Interviewer: How does a small helical protein grip a surface where exposed hydrophobic side chains lie among charged ones?

Designer: It has to cover the greasy parts while leaving the charges in water or beside suitable partners. That is the problem on this peroxiredoxin from Marinobacter. Nothing here has been made or assayed, so all structures and outcomes are predictions.

Interviewer: The target sequence is: MMRKAIGENVSLAGLININDQPVSIPQDGKYTHLQFRRFAGCPVCNLHLQSFFRREDELKANNVHEVIVFHASKRSMLESVIDVPFDLIADPSRTLYKNFGVESSWKALFSCDVVKKAIKGIRKFGVKPPQSLEAELGLPADFLLDETGNILAVNYGTHADDQWSVDDVLGLLPARKSL

The starting minibinder, with 63 residues, is: SRKEMLKPIRYALERFIARVEHYIMNRGDDDDDDDDDEELILLVRKYFFARPILFIVNELLNQ

Co-folded model of the target and the binder:
């Protein structure tokens, strides 16, 4: 399992979102924020996803295409992931996770931030159990791609809440040039 | 047998997990500052580790 680095090119054709619509990465004129999240029903993941939904207009205004991969089946995502206007990808076999070097580790659980976020998320969304030990210990990752698929920025999360905020994504975008 | 020893451990883990989830979902918000509740934070941390441990115990019982 090999991690991706800044400057590598990513091209993913033939992805299907949980609504059975085709998804292509990259897209002309758009940055792609490719997110790897944990299992469907993860309260930290749902809380985080809601924060992006609340600010979707800012993401659109900056031409950011949100693509979010879960270690879950399509069915469990439809039942347990909040409804958002982003491309949600089911990857129950972790094929995409392995291709991008996104791992599982007991480190997923080692943060006070994870605990605090989980309390808030459980109260708001409840808990849906994961289906495996690997899903319980999943780590998030974040990639920012330019319109040609080149990696501009990457974060391999070190715990379950080590994931980019909307502010982080927007701050990583190249400065707009006035031409 | 080892299964006889593991079954009580599974039961205890299942009860603990269910109790913590019920407690978190049914807490009152009126008097609560969850960020400062050290006992709640410690309880949730134990809960986090109890869940993957339960998967391990279940794997051992299915052998």
């Amino acid at each position: 399992m090999m991690r991706k680095a800044i400057g590598e090119n990513v091209s993913l054709a033939g992805l299907i979102n949980i609504n059975d619509q085709p998804v292509s990465i990259p897209q002309d004129g758009k940055y792609t924020h490719l997110q790897f999240r944990r299992f469907a029903g993860c309260p930290v993941c749902n809380l985080h996803l809601q924060s992006f939904f609340r600010r979707e207009d800012e993401l659109k205004a900056n031409n950011v295409h949100e693509v979010i991969v879960f270690h879950a089946s399509k069915r469990s995502m439809l039942e347990s992931v909040i409804d958002v206007p982003f491309d949600l990808i089911a990857d129950p076999s972790r094929t995409l996770y392995k291709n991008f070097g996104v791992e599982s580790s007991w480190k997923a659980l080692f943060s006070c931030d994870v605990v605090k976020k989980a309390i808030k998320g459980i109260r708001k969304f409840g808990v849906k159990p994961p289906q495996s030990l690997e899903a319980e210990l999943g780590l998030p990752a974040d990639f920012l791609l330019d319109e040609t698929g080149n990696i501009l920025a990457v974060n391999y999360g070190t715990h379950a809440d080590d994931q980019w905020s909307v502010d982080d994504v927007l701050g990583l975008l190249p400065a707009r040039k006035s031409l | 047998s080892r299964k006889e020893m593991l079954k009580p451990i599974r039961y205890a883990l299942e009860r603990f997990i269910a109790r913590v989830e019920h407690y978190i979902m049914n807490r009152g918000d009126d008097d609560d500052d969850d960020d400062d509740d050290e006992e709640l934070i410690l309880l949730v941390r134990k809960y986090f580790f109890a869940r993957p441990i339960l998967f391990i115990v279940n794997e051992l019982l299915n052998q």

How do they meet?

Designer: Mostly through the binder's third helix, which lies against the target's W106, L109, F110, V115 and I119 and reaches E136. The first helix touches the target's I122 and V127, and an acidic stretch passes its R123.

Interviewer: The binder's R51 packs against the target's E136 and forms a salt bridge with it. What does R51Q do?

Designer: The design is far less likely to bind, by the model, and has no reliable pose. Glutamine is shorter and neutral, so losing the charge pair is the likely cause. We keep the starting design.

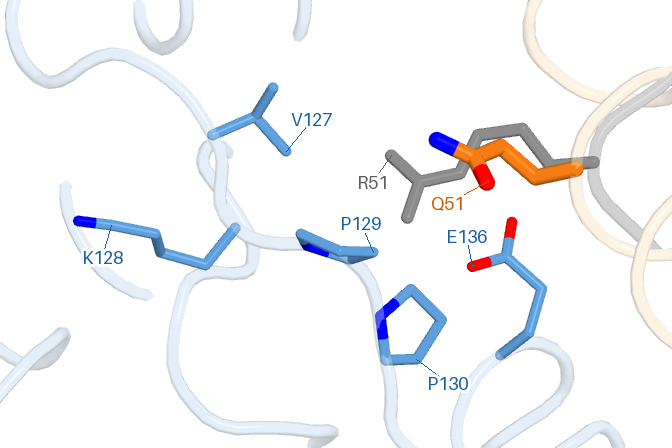
R51Q near the target's P129, P130 and E136, with the old side chain gray, the new one orange and target residues blue. In every panel, a dashed line is a polar contact in that particular model; a bond that most other predictions lack is treated as absent in the text.

Interviewer: The binder's L40, in the third helix, rests on the target's I119. What about L40F?

Designer: The modelled interface improves, and this becomes the working design. F40 still sits on I119, perhaps covering it better with its broad ring. Meanwhile the binder's D34 leaves I119, and its F48 leaves V114 and V115.

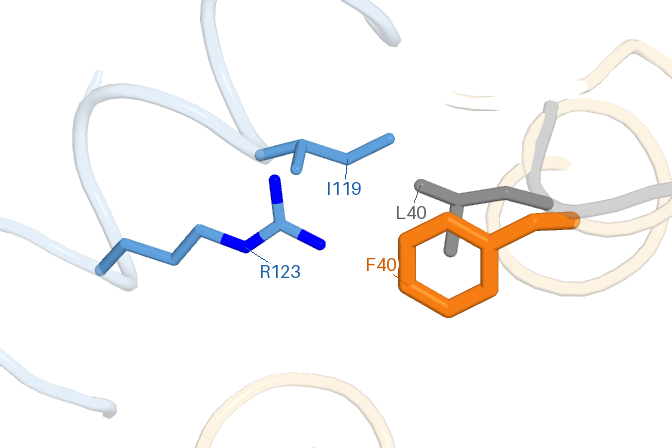
L40F beside the target's I119 and R123.

Interviewer: Farther along, the binder's F55 lies against the target's Q131, S132, L133 and E136. And F55H?

Designer: Predicted affinity holds about level, so the mutation is not kept. Histidine touches the same residues, and the binder's D34 gains a salt bridge to the target's R123. This partly polar patch seems to accept either ring.

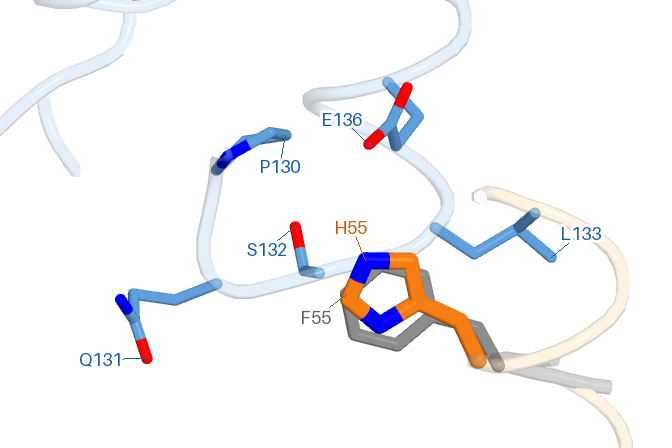
F55H with the target's P130 through L133 and E136.

Interviewer: D35, in the binder's second helix, has no lasting contact with the target. Does D35V matter?

Designer: It is expected to hurt, and D35 stays. Valine finds no partner either, and although the D34 bridge to R123 appears, the contacts don't explain the loss.

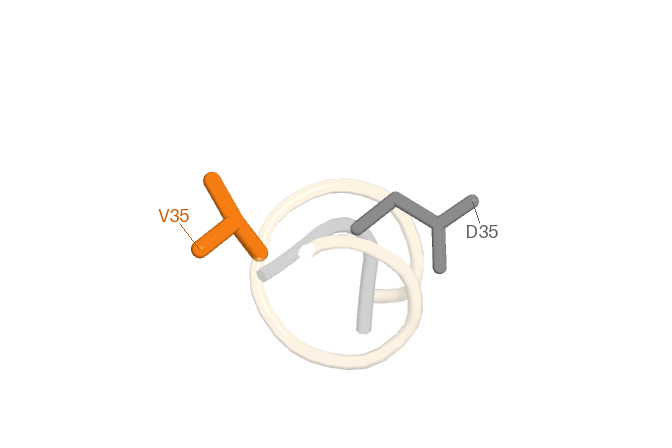
D35V, with the old binder laid onto the new pose and no target residue close enough to draw.

Interviewer: In the third helix, R45 packs on the target's V115 and Y47 grazes its V127. How does R45F+Y47V fare?

Designer: The modelled interface deteriorates sharply, leaving no trustworthy pose, and we drop both. Adding a rigid ring at one position or removing one at the other could disturb the packing, but this design cannot separate the two.

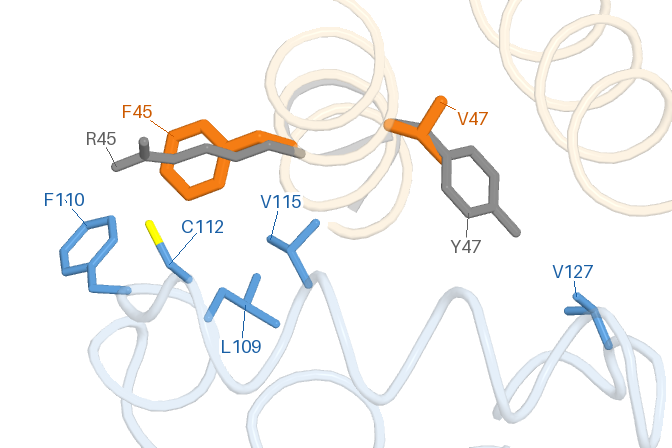
R45F+Y47V with the target's F110, V115 and V127.

Interviewer: The binder's I53 only brushes the target's W106. What happens with I53Y?

Designer: The model sees little difference, so I53 remains. Tyrosine also just brushes W106, and the D34 bridge shows up again. This position probably lies too far toward the edge for a ring to add much.

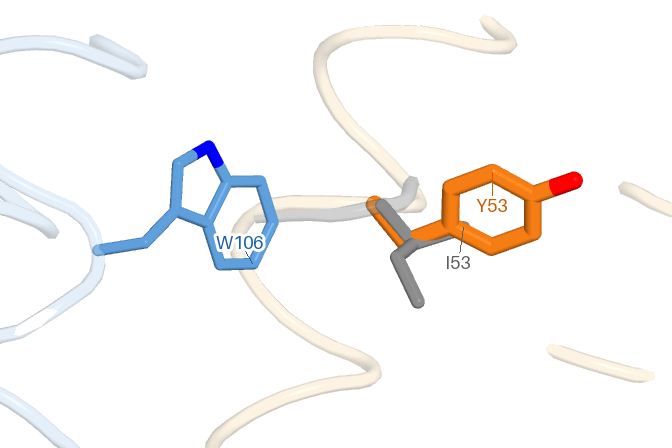
I53Y near the target's W106.

Interviewer: Back to the binder's R45, on the target's V115. What does R45G do?

Designer: Binding is about as likely as before, by the model, and the working design stands. Glycine hardly reaches V115, which suggests that the arginine contributes little. The earlier double mutation therefore probably did not suffer merely from losing it.

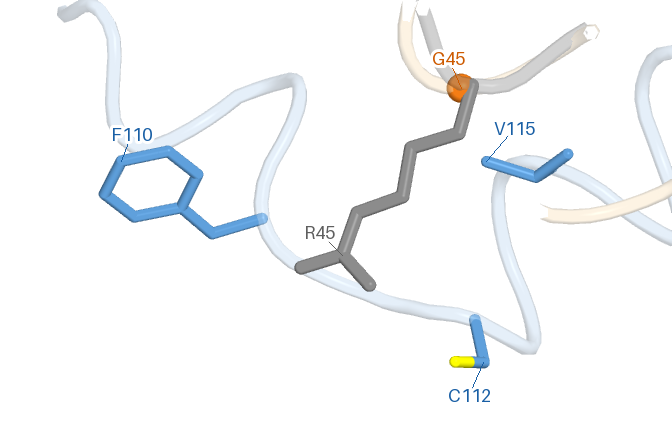
R45G with the target's F110, C112 and V115.

Interviewer: The binder's F48 now packs on the target's A118 and I122. And F48Y?

Designer: The modelled interaction gets weaker, so we pass on it. Tyrosine keeps those neighbours, the D34 bridge forms, and the binder's F55 reaches the target's P130. The added hydroxyl may be too bulky or too polar for this hydrophobic spot.

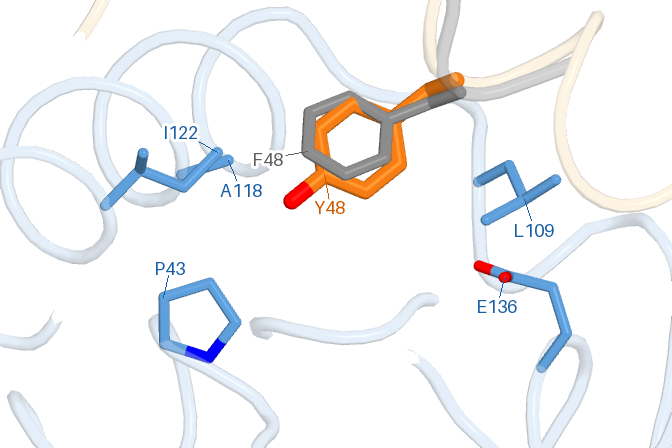
F48Y among the target's L109, A118, I122 and E136.

Interviewer: What about the same change at the binder's F55, against the target's Q131, S132, L133 and E136: F55Y?

Designer: Predicted affinity falls, and F55 stays. Tyrosine holds S132 and L133 but loses Q131 and E136. Since histidine is tolerated, the trouble is more plausibly length than polarity.

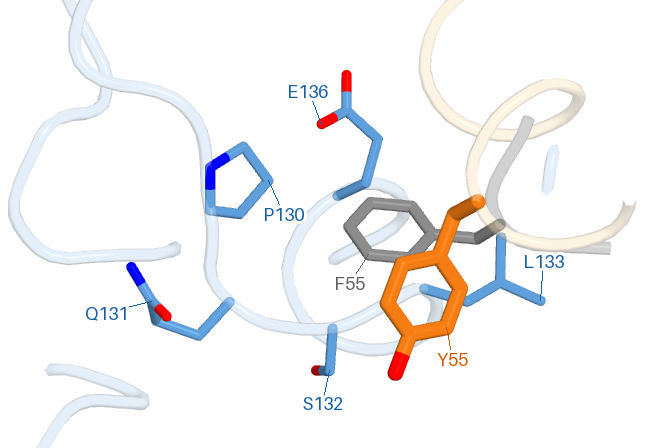
F55Y with the target's P130 through L133 and E136.

Interviewer: D33, in the binder's second helix, makes no steady contact. What comes of D33E?

Designer: That design is less likely to bind, by the model, and is set aside. Glutamate keeps the charge and still has no partner, while the binder's F55 picks up the target's P130. Nothing in the contacts accounts for the decline.

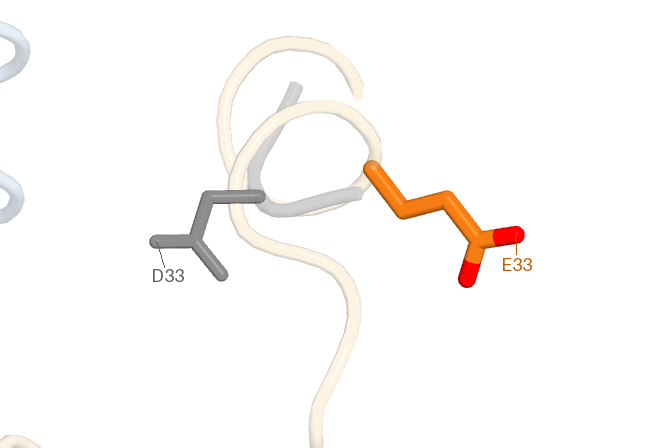
D33E, with the old binder laid onto the new pose and no target residue near enough to show.

Interviewer: Take F48L+F55H. The binder's F48 touches the target's A118 and I122, and F55 touches Q131, S132, L133 and E136.

Designer: The modelled interaction gets stronger, and both mutations enter the working design. L48 packs on V115 and A118. H55 lets go of Q131 but hydrogen-bonds to the backbone of P130. The binder's D34 also bridges to R123, its D35 meets K116, and its P52 meets L109. F55H alone was neutral, so the gain probably needs leucine, by itself or with histidine. A smaller hydrophobic side chain may let the helix settle better.

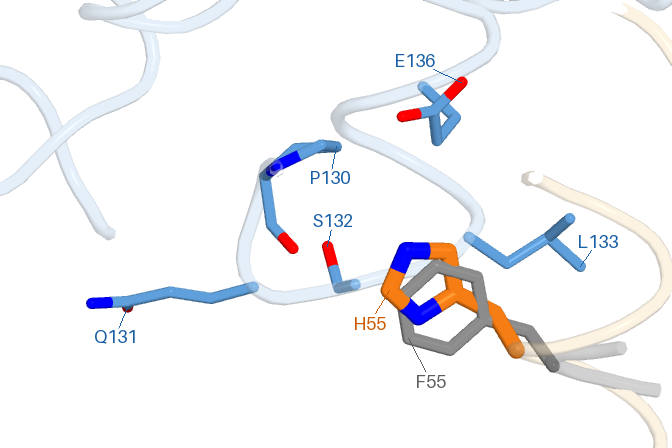
F55H, from the paired mutations, with the target's P130, S132, L133 and E136.

Interviewer: The binder's D35 now touches the target's K116. What does D35V do in this setting?

Designer: Predicted affinity is essentially unchanged, and we retain D35. Valine also packs on K116, while the binder's P52 loses L109. That contact does not seem to require a negative charge.

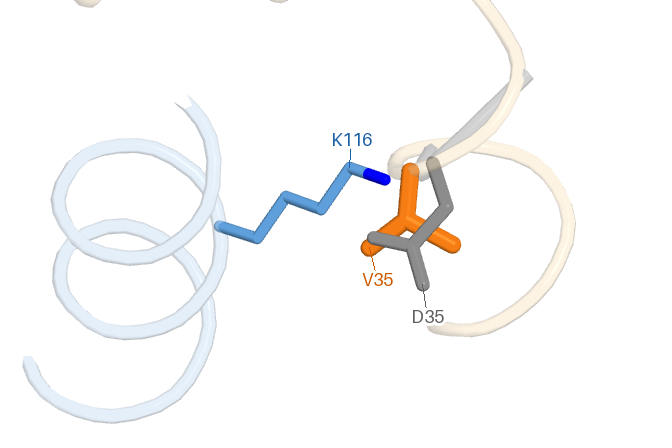
D35V beside the target's K116.

Interviewer: The binder's D31, in a loop, skims the target's R123. Its P52, in the third helix, packs on W106, L109, E136 and L137. And D31Q+P52L?

Designer: The pair is expected to hurt badly, with no dependable pose, so neither is kept. Leucine might crowd an enclosed position, or removing a charge near R123 might matter. We cannot tell which.

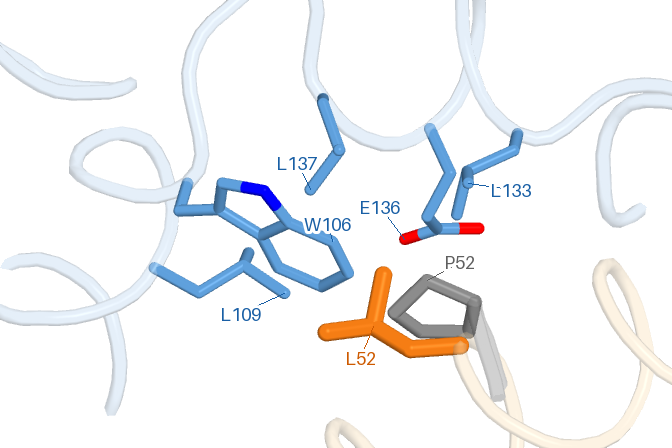
P52L, from the paired mutations, among the target's W106, L109, E136 and L137.

Interviewer: With P52 against those same target residues, what about P52A?

Designer: Predicted affinity rises, and A52 joins the working design. Alanine touches only W106, and the binder's H55 loses its backbone hydrogen bond. However, the binder's M25 gains the target's I122, L48 gains L109, and R51 gains P129. Alanine is small and restores the backbone NH that proline lacks, so it may give a more regular helix whose other side chains fit better.

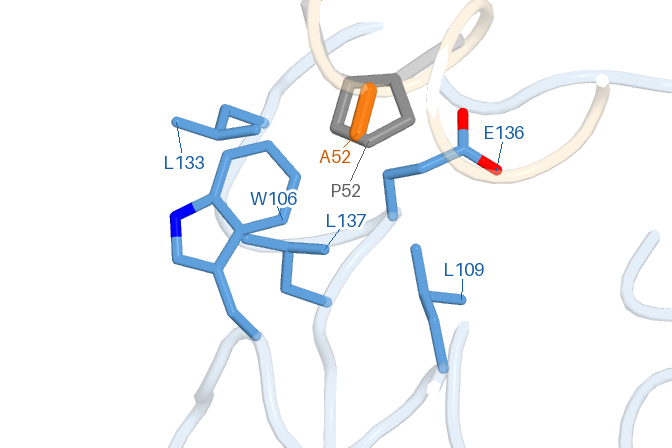
P52A with the target's W106, L109, E136 and L137.

Interviewer: On this background the binder's D35 still rests on the target's K116. How does D35V fare?

Designer: The modelled interface is neither better nor worse, so aspartate stays. Valine reaches K116, I119 and K120, and the binder's D34 packs on R123, but its Y47 loses I122. Extra contacts need not bring a net gain.

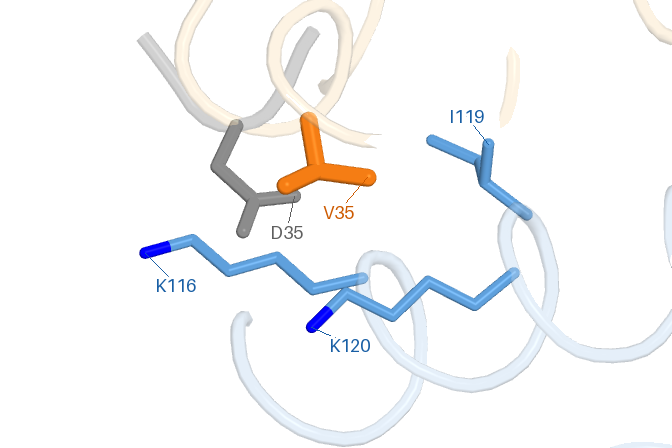
D35V with the target's K116, I119 and K120.

Interviewer: Which design comes out best?

Designer: The one carrying L40F+F48L+P52A+F55H. It has a confidently predicted interface and is far more likely to bind than the starting design, by the model.

Its sequence is: SRKEMLKPIRYALERFIARVEHYIMNRGDDDDDDDDDEEFILLVRKYLFARAILHIVNELLNQ

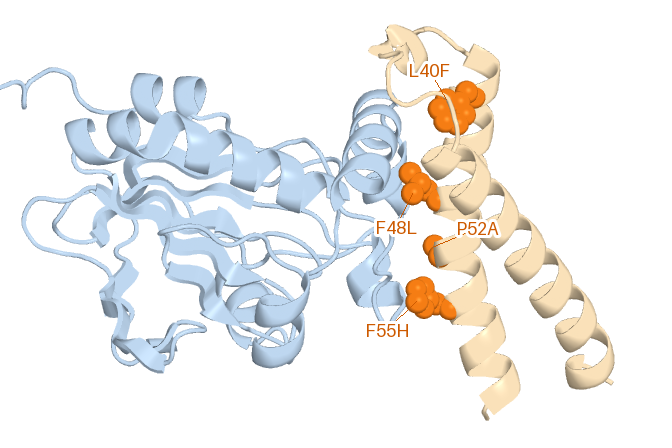
The final complex, with the target pale blue, the binder pale orange and the side chains that differ from the start as orange spheres.

Interviewer: So what does this target want from a binder?

Designer: The predictions favor a helix with a hydrophobic face: an aromatic ring at binder position 40 over the target's I119, leucine at 48 against L109, V115 and A118, and alanine at 52 beside W106. The binder's I41, V44, F49 and I56 complete that face, though they were never varied.

At the polar edge, they favor arginine at 51, paired with the target's E136, and a compact ring at 55, where histidine hydrogen-bonds to E136 in the final model. Positions 45 and 53 look less demanding, and the D34 bridge to R123 is a poor guide, since it accompanies gains and losses alike.

The predictions argue against neutral glutamine at 51, tyrosine at 48 or 55, and the pairs R45F+Y47V and D31Q+P52L. They also favor leaving D33 and D35 alone, because even positions without a steady contact can lower predicted affinity when mutated.